# Fitting a nanobody to a Pseudomonas NIPSNAP family protein

This site on a NIPSNAP family protein from Pseudomonas asks a binder to handle two kinds of chemistry at once. Its helices mix aliphatic side chains with glutamates, a lysine and an arginine, while nearby strands add aromatic rings and another arginine. A nanobody has to cover the nonpolar surface without leaving those charges stripped of both water and hydrogen-bond partners.

Target sequence: MITCHVRYAIDPYQLPAFESYSRQWIGVVTRMGGQHHGYFLPAEGANNIAYCLFSFANLAEYERYRKESELDEECIRLVAEATQQRFILSYERTFLRPVLD

Starting nanobody sequence: EVQLVESGGGLVQPGGSLRLSCAASGRTSSVNLLGWFRQAPGKGRELVASIQTERGTTYYPDSVEGRFTISRDNAKRMVYLQMNSLRAEDTAVYYCAALENPFFEDWKFYWGQGTQVTVSS

Backbone model:
């Protein structure tokens, strides 16, 4: 199993837009064969940093998910909206080996 | 790094047809998807057609399925949108778009400047 961790720097004045985006991506990852562990938005402390975690069986399955998403209307619309509205300012993507009990 | 220039917009009567063109230039080797979006006043951009560059697979939402056709000419680096049976609700600015989706990097969208399509009697 491989876990994708994403750290987002977001526009704090557009948190509702990022939250809506996040809810839709949870569904996308799930229907494309991933296990989504959730998005984590600012609560206390920094007001502009969010995280998400999701897993696939291996990197080959993650690659299939990325290729399928290129043809998926919902994914294309979500990415187009995020790019146009600029509520995601930057991100760091890291692939990790999970240790779960 | 990818430049897109649309043309072919105009005024047309309901039931009529238009063909939009998009010239793509610059560093296009990493583009995974080409598409057309539209934006009516006061609304967000809506995807109306896309084509995958590797396999040629196309997508259309229900609102335009059977009426719109996307195609490309790789030699000329052109993307086309054939719009038939046009309706008043198709009135919008139409944008050509290109998407890069590198495996370990985020998606990058490139947009043209848009071309106006007006369907009016």
């Amino acid at each position: 199993m491989i876990t994708c961790h994403v750290r987002y720097a977001i526009d704090p004045y557009q948190l509702p837009a990022f939250e809506s985006y996040s809810r839709q991506w949870i569904g996308v990852v799930t229907r494309m064969g991933g296990q989504h562990h959730g998005y984590f938005l600012p609560a206390e402390g920094a007001n502009n940093i969010a995280y998400c975690l999701f897993s696939f069986a291996n990197l080959a399955e993650y690659e299939r998910y990325r290729k399928e998403s290129e043809l998926d209307e919902e994914c294309i619309r979500l990415v187009a909206e995020a790019t146009q509205q600029r509520f995601i300012l930057s991100y760091e993507r890291t692939f990790l080996r999970p240790v779960l009990d | 790094e990818v430049q897109l220039v649309e043309s072919g917009g105009g005024l047309v009567q309901p039931g009529g047809s238009l063909r939009l063109s998009c010239a793509a230039s610059g560093r296009t080797s990493s583009v995974n998807l080409l598409g057309w979006f539209r934006q009516a006043p006061g609304k967000g951009r809506e995807l109306v057609a896309s084509i995958q560059t590797e396999r040629g697979t196309t997508y259309y939402p229900d609102s335009v399925e059977g009426r719109f056709t996307i195609s490309r000419d790789n030699a000329k680096r052109m993307v086309y949108l054939q719009m038939n049976s046009l309706r008043a609700e198709d009135t919008a600015v139409y944008y050509c778009a290109a998407l890069e989706n590198p495996f370990f990097e985020d998606w990058k969208f490139y947009w043209g400047q848009g071309t106006q399509v007006t369907v009016s009697s």

Binding has not been measured here, and every structure and outcome is a computational prediction. Residues are numbered sequentially along each chain, not by an antibody scheme.

In the starting model, the nanobody's CDR3 loop reaches the target's helices, from Glu63 to Thr83, and its strands at Tyr91, Arg93 and Phe95. CDR1, CDR2 and part of the framework also meet the helices. Each candidate is an edited copy of the working design, the best nanobody so far, and is judged against it.

## 1. Asn32Phe

With Asn32Phe in CDR1, predicted affinity stays about the same. The asparagine rests against the target's Glu70, but the candidate cannot be placed reliably, so what the ring touches is unknown. The starting sequence remains the working design.

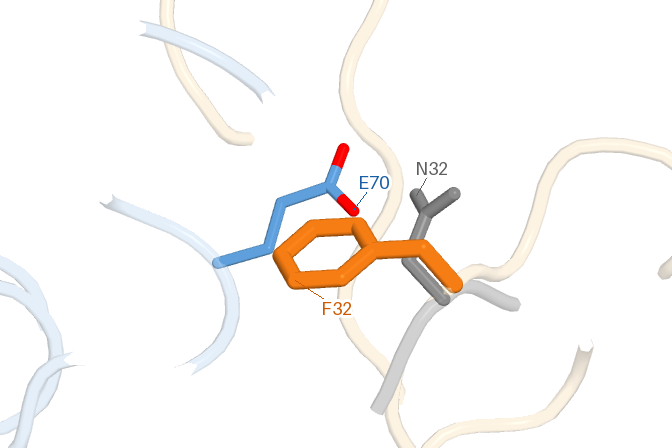
Asn32Phe beside the target's Glu70, with the old side chain in gray, the new one in orange and the target in blue. In every panel, a dashed line is a polar contact in that particular model; the description keeps to bonds found in a majority of the models.

## 2. Phe109Arg

Phe109Arg in CDR3 decreases predicted affinity. The phenylalanine covers the target's Val79, Ala80 and Thr83, a largely nonpolar stretch of helix. The candidate's geometry is uncertain, but that surface probably offers a charged group little in return for losing water. Phe109 stays.

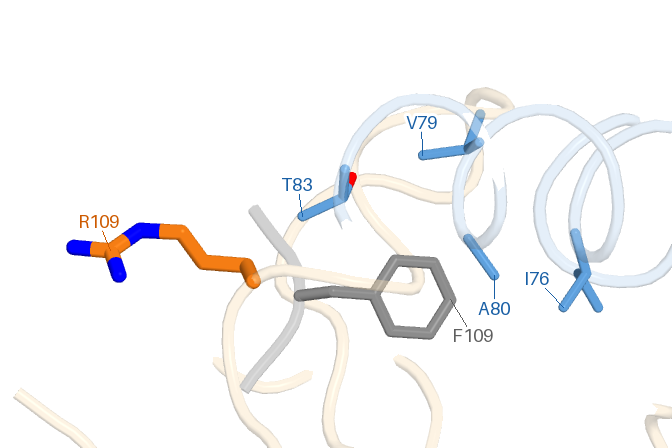
Phe109Arg, laid onto the working design's pose, near the target's Ile76, Val79, Ala80 and Thr83.

## 3. Phe104Ser

For Phe104Ser, also in CDR3, predicted affinity decreases. Phe104 lies against the target's Phe95, ring against ring. No dependable model of the new complex emerges, though a small, polar serine seems unlikely to replace that contact. The edit is dropped.

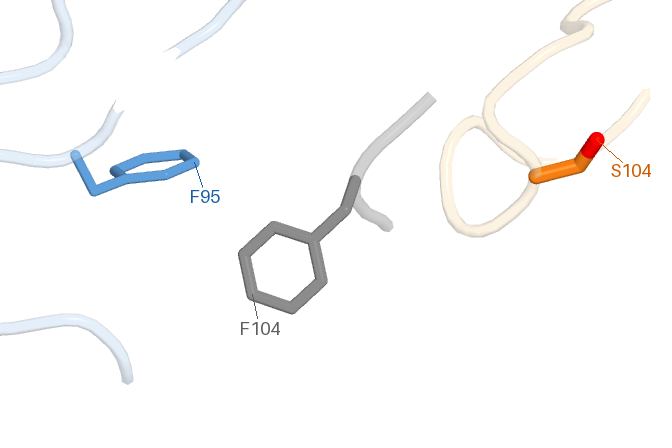
Phe104Ser, superimposed on the working design's pose, with the target's Phe95.

## 4. Asn32Lys

Asn32Lys leaves predicted affinity essentially unchanged and is not kept. In principle a lysine could turn the asparagine's contact with the target's Glu70 into a salt bridge. The model is too uncertain to show one, and the opposite charge brings no evident benefit.

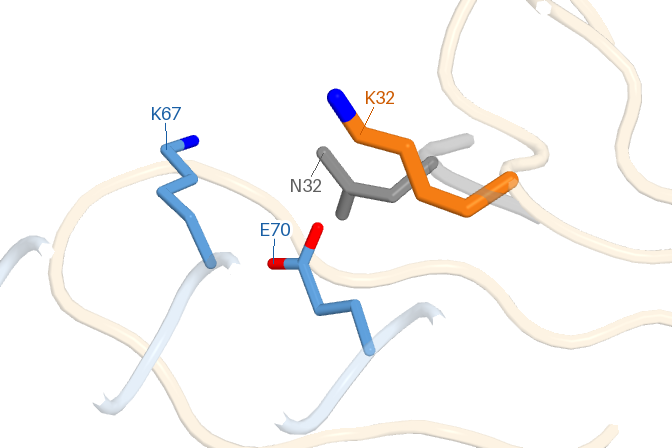
Asn32Lys with the target's Lys67 and Glu70.

## 5. Phe109Asn

Phe109Asn gives a decrease in predicted affinity, so the working design stands. Again the ring over the target's Val79, Ala80 and Thr83 is removed, and the new arrangement is unresolved. Because a small neutral amide and a long cation both fare worse, the likeliest common cause is the loss of hydrophobic cover.

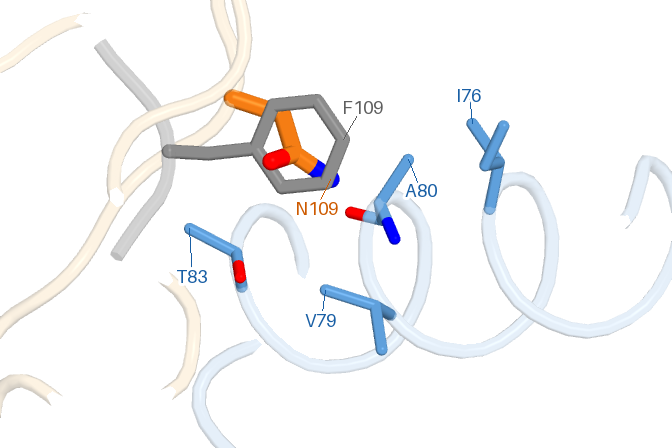
Phe109Asn beside the target's Ile76, Val79, Ala80 and Thr83.

## 6. Asn32Phe + Tyr59Arg

Asn32Phe + Tyr59Arg increases predicted affinity, and this candidate becomes the working design. Phe32 leans on the target's Glu70, as the asparagine does. In CDR2, Tyr59 sits against the target's Glu73, whereas Arg59 only grazes Leu71 and Glu73, with no salt bridge modelled. Contact with the target's Ile76 also passes from the nanobody's Leu33 to its Leu99.

Asn32Phe alone is neutral, so the gain appears to need Arg59, by itself or together with Phe32. A positive charge near this acidic stretch may help, but the contacts do not settle it.

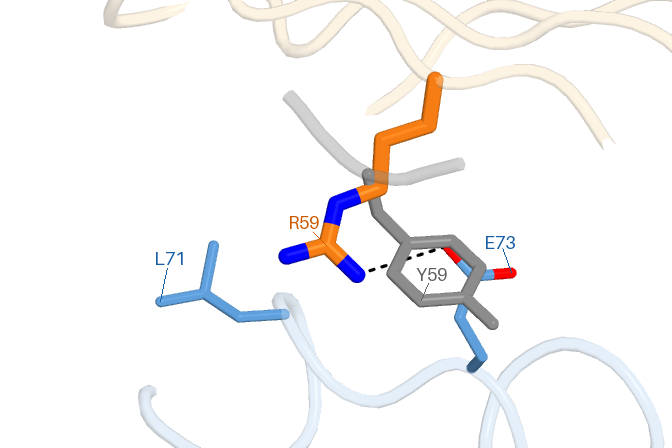
Tyr59Arg with the target's Leu71 and Glu73.

## 7. Phe32His

With Phe32His, predicted affinity decreases, and Phe32 is retained. The phenyl ring contacts the target's Glu70, while the histidine's position is unclear. Polarity alone is a poor explanation, since asparagine, lysine and phenylalanine are about equivalent in the starting background. The preference here may depend on the rest of the interface.

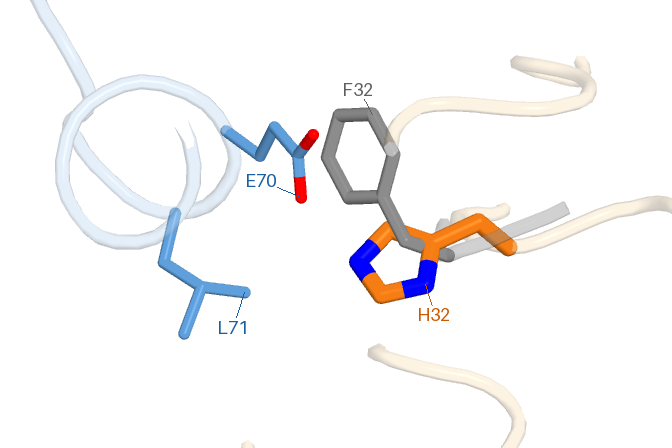
Phe32His near the target's Glu70 and Leu71.

## 8. Asp106Met

Asp106Met in CDR3 makes no appreciable difference to predicted affinity. The aspartate forms a salt bridge with the target's Arg93, lies against Tyr91 and makes a backbone hydrogen bond to it. Methionine keeps the Tyr91 interactions, gives up the salt bridge and reaches the target's Ile88.

Nearby, the nanobody's Asn101 and Phe103 gain contacts with the target's Arg66, and Phe103 gains a backbone hydrogen bond to Arg93, while the nanobody's Glu105 loses its bond to Arg66. These exchanges may roughly cancel, and the salt bridge looks replaceable. The edit is not carried forward.

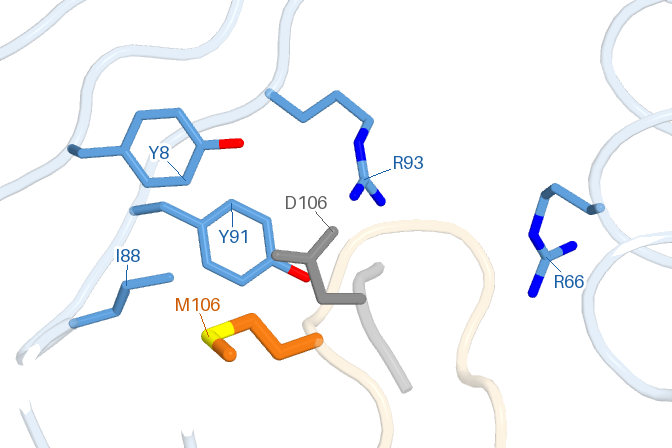
Asp106Met among the target's Arg66, Ile88, Tyr91 and Arg93.

## 9. Phe103Leu

Phe103Leu in CDR3 brings an increase in predicted affinity and joins the working design. Just before the edit, Phe103 touches only the target's Glu63. Leucine fits against Tyr62, Glu63 and Arg66, and makes a backbone hydrogen bond to Arg66.

Elsewhere, the nanobody's Glu54 gains a salt bridge with the target's Lys67, and its Asn101 a hydrogen bond to the Arg66 backbone. The smaller, branched side chain probably lets the loop settle more snugly on the helix.

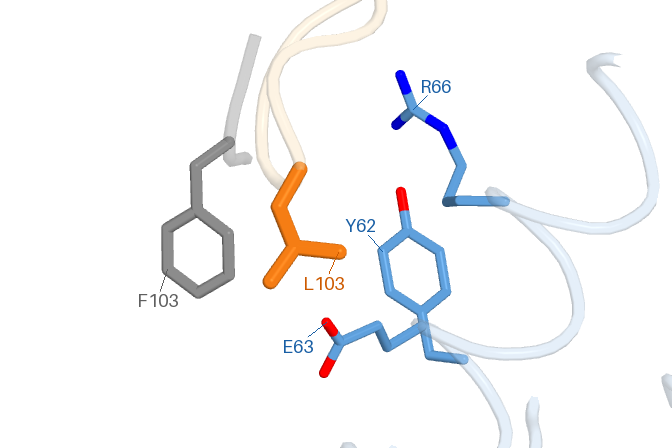
Phe103Leu with the target's Tyr62, Glu63 and Arg66.

## 10. Gln52Arg

With Gln52Arg in CDR2, predicted affinity increases, and the edit is kept. Both residues hydrogen-bond to the backbone of the target's Glu70 and rest on Leu71, so the direct contacts do not explain the gain. Longer-range attraction to the target's acidic Glu70, Asp72 and Glu73 is one possibility.

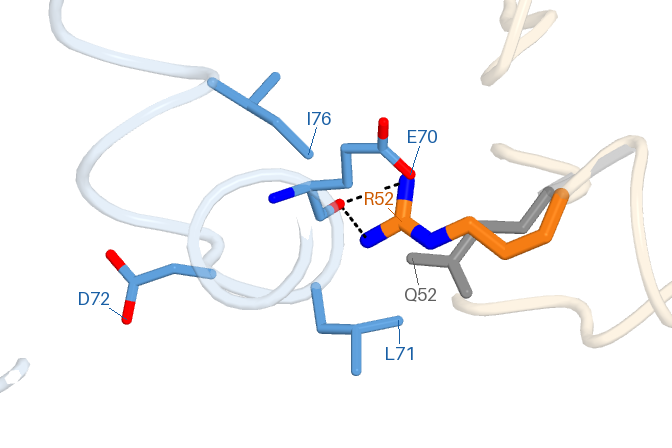
Gln52Arg beside the target's Glu70, Leu71, Asp72 and Ile76.

## 11. Asp106Gly

Asp106Gly increases predicted affinity and is carried forward. Glycine preserves the backbone hydrogen bond to the target's Tyr91, but loses both the packing against that residue and the salt bridge with Arg93.

As with methionine, the salt bridge appears dispensable, perhaps because it scarcely repays the cost of desolvating a carboxylate. Glycine may also allow a backbone conformation that is harder for aspartate or methionine to adopt, though the contacts cannot show this.

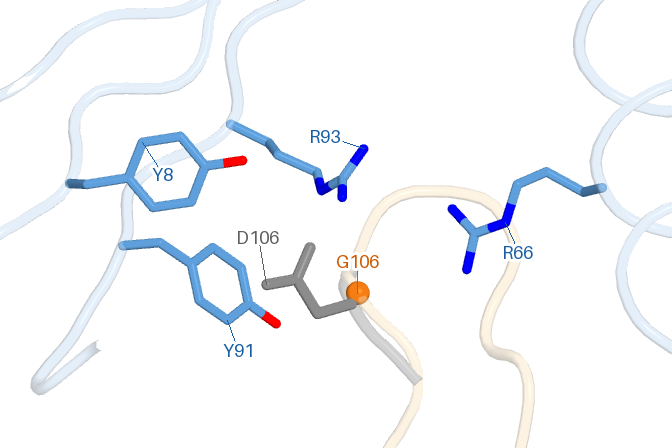
Asp106Gly with the target's Tyr8, Arg66, Tyr91 and Arg93.

## 12. Leu99Asp

Leu99Asp in CDR3 decreases predicted affinity sharply. The leucine makes a hydrophobic contact with the target's Ile76. The candidate has no trustworthy placement, but a carboxylate there would presumably remove that contact and put a charge against a side chain that cannot compensate it. Leu99 stays.

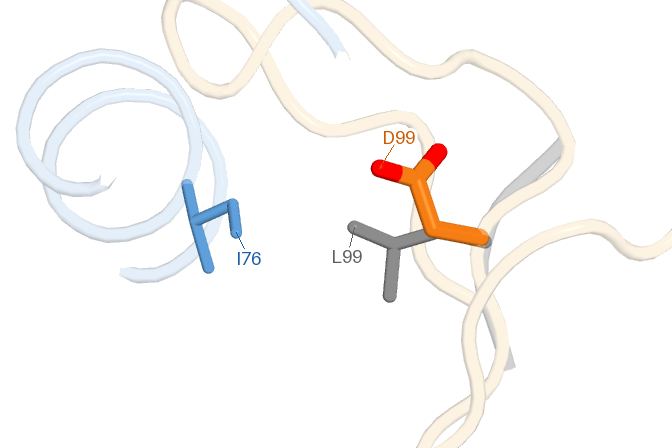
Leu99Asp, overlaid on the working design's pose, next to the target's Ile76.

## 13. Phe104Trp

For Phe104Trp, predicted affinity decreases, and the edit is set aside. Tryptophan maintains the contact with the target's Phe95 and extends to Leu59, while the nanobody's Glu105 gains a backbone hydrogen bond to the target's Arg93. Those additions do not account for a loss. With serine also unfavorable, phenylalanine may simply be the closest match in size and shape.

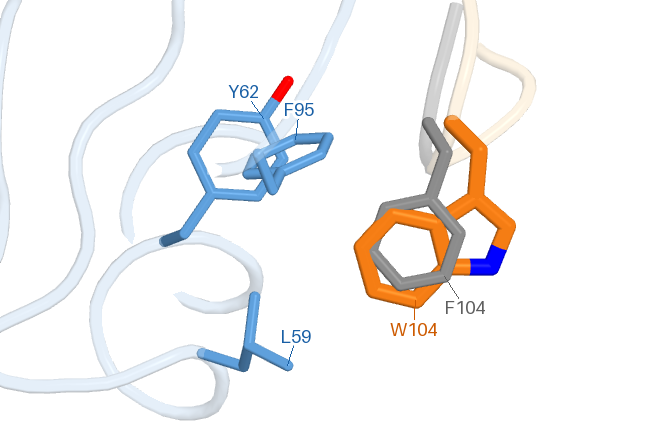
Phe104Trp near the target's Leu59, Tyr62 and Phe95.

## 14. Asn101Lys + Leu103Arg

Asn101Lys + Leu103Arg, both in CDR3, causes a large decrease in predicted affinity. Asn101 hydrogen-bonds to the target's Arg66, including its backbone, and to Glu70. Lysine makes a salt bridge with Glu70 but brings its positive charge close to Arg66. Arg103 finds no lasting partner in place of the leucine's contacts with Tyr62, Glu63 and Arg66.

The nanobody also loses the hydrogen bonds from its Arg52 to Glu70 and its Pro102 to Arg66, and its Phe104 leaves Phe95. Charge repulsion and lost packing could both unseat the loop, and neither edit is tested alone. Both are discarded.

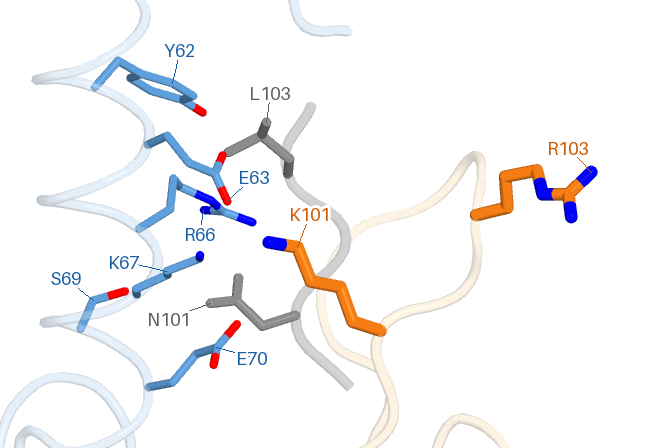
Asn101Lys + Leu103Arg along the target's Tyr62, Glu63, Arg66, Lys67, Ser69 and Glu70.

## 15. Pro102Leu

With Pro102Leu in CDR3, predicted affinity decreases greatly, so the proline remains. The backbone hydrogen bond from this position to the target's Arg66 survives, but other contacts shift. The nanobody's Glu105 switches its backbone bond from Arg66 to the target's Tyr91, and its Gly106 loses the bond to Tyr91. Framework Trp111 loses its hydrogen bond to the target's Thr83, while Leu33 in CDR1 regains contact with Ile76.

Proline restricts backbone rotation, so its role here is probably to hold the loop in shape.

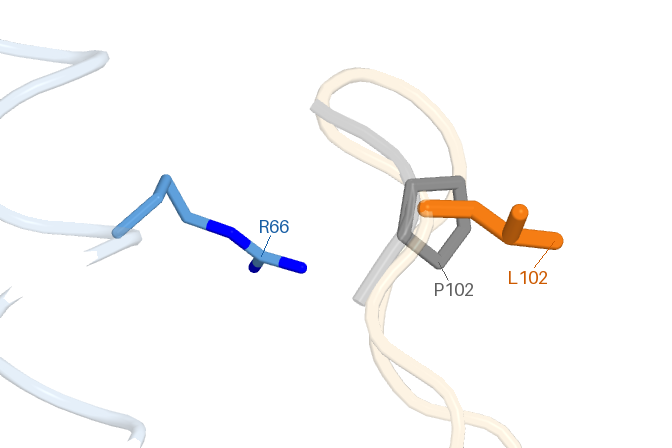
Pro102Leu beside the target's Arg66.

## 16. Phe32Asp + Gly106Leu

Phe32Asp + Gly106Leu decreases predicted affinity by a wide margin and is not adopted. In the working design, Phe32 touches the target's Glu70 and Gly106 bonds through its backbone to the target's Tyr91. The edited complex is too uncertain to read. Aspartate might repel Glu70, and leucine might constrain the loop, but the effects cannot be separated.

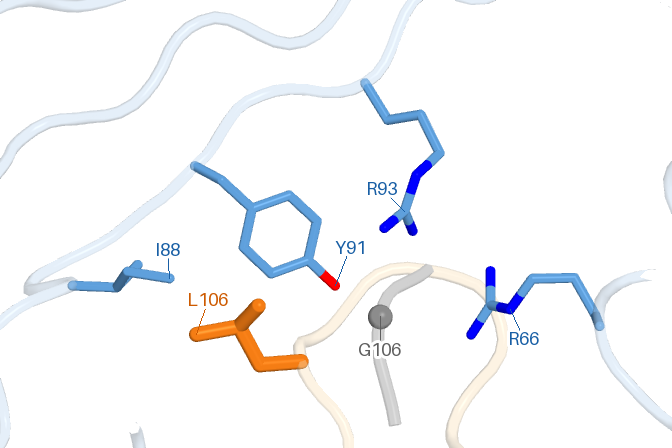
Gly106Leu with the target's Arg66, Ile88, Tyr91 and Arg93.

## The resulting nanobody

The best design overall carries Asn32Phe + Gln52Arg + Tyr59Arg + Phe103Leu + Asp106Gly. Its predicted affinity is far higher than that of the starting nanobody, and its interface is modelled with moderate confidence.

Final sequence: EVQLVESGGGLVQPGGSLRLSCAASGRTSSVFLLGWFRQAPGKGRELVASIRTERGTTRYPDSVEGRFTISRDNAKRMVYLQMNSLRAEDTAVYYCAALENPLFEGWKFYWGQGTQVTVSS

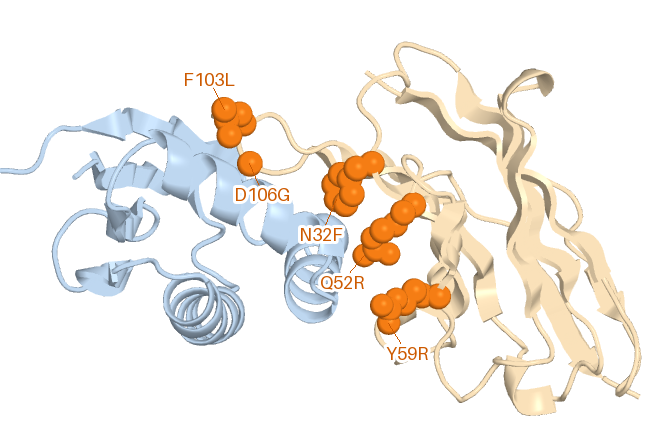
The whole final complex, with the target in pale blue, the nanobody in pale orange and the side chains that differ from the start as orange spheres.

## What this target wants from a binder

The predictions favor hydrophobic cover for the target's Ile76, Val79, Ala80 and Thr83, supplied by the nanobody's Leu99 and Phe109. Its Trp107 and framework Phe37, Arg45 and Trp111 also contact this helical region, although no candidate tests them.

Around the target's Arg66, they favor a CDR3 with neutral, hydrogen-bonding Asn101, rigid Pro102 and compact, nonpolar Leu103. Toward the strands, the preferred nanobody residues are Phe104 against the target's Phe95 and Gly106 bonded to its Tyr91, with no need for a salt bridge to Arg93. Near the target's Glu70 to Glu73, the models prefer Arg52 and the combination of Phe32 with Arg59.

The predictions argue against polar or charged side chains at nanobody positions 99 and 109, a much smaller or larger residue at 104, and loss of the proline at 102. They also disfavor histidine at 32, paired positive charges at 101 and 103, and Asp32 combined with Leu106.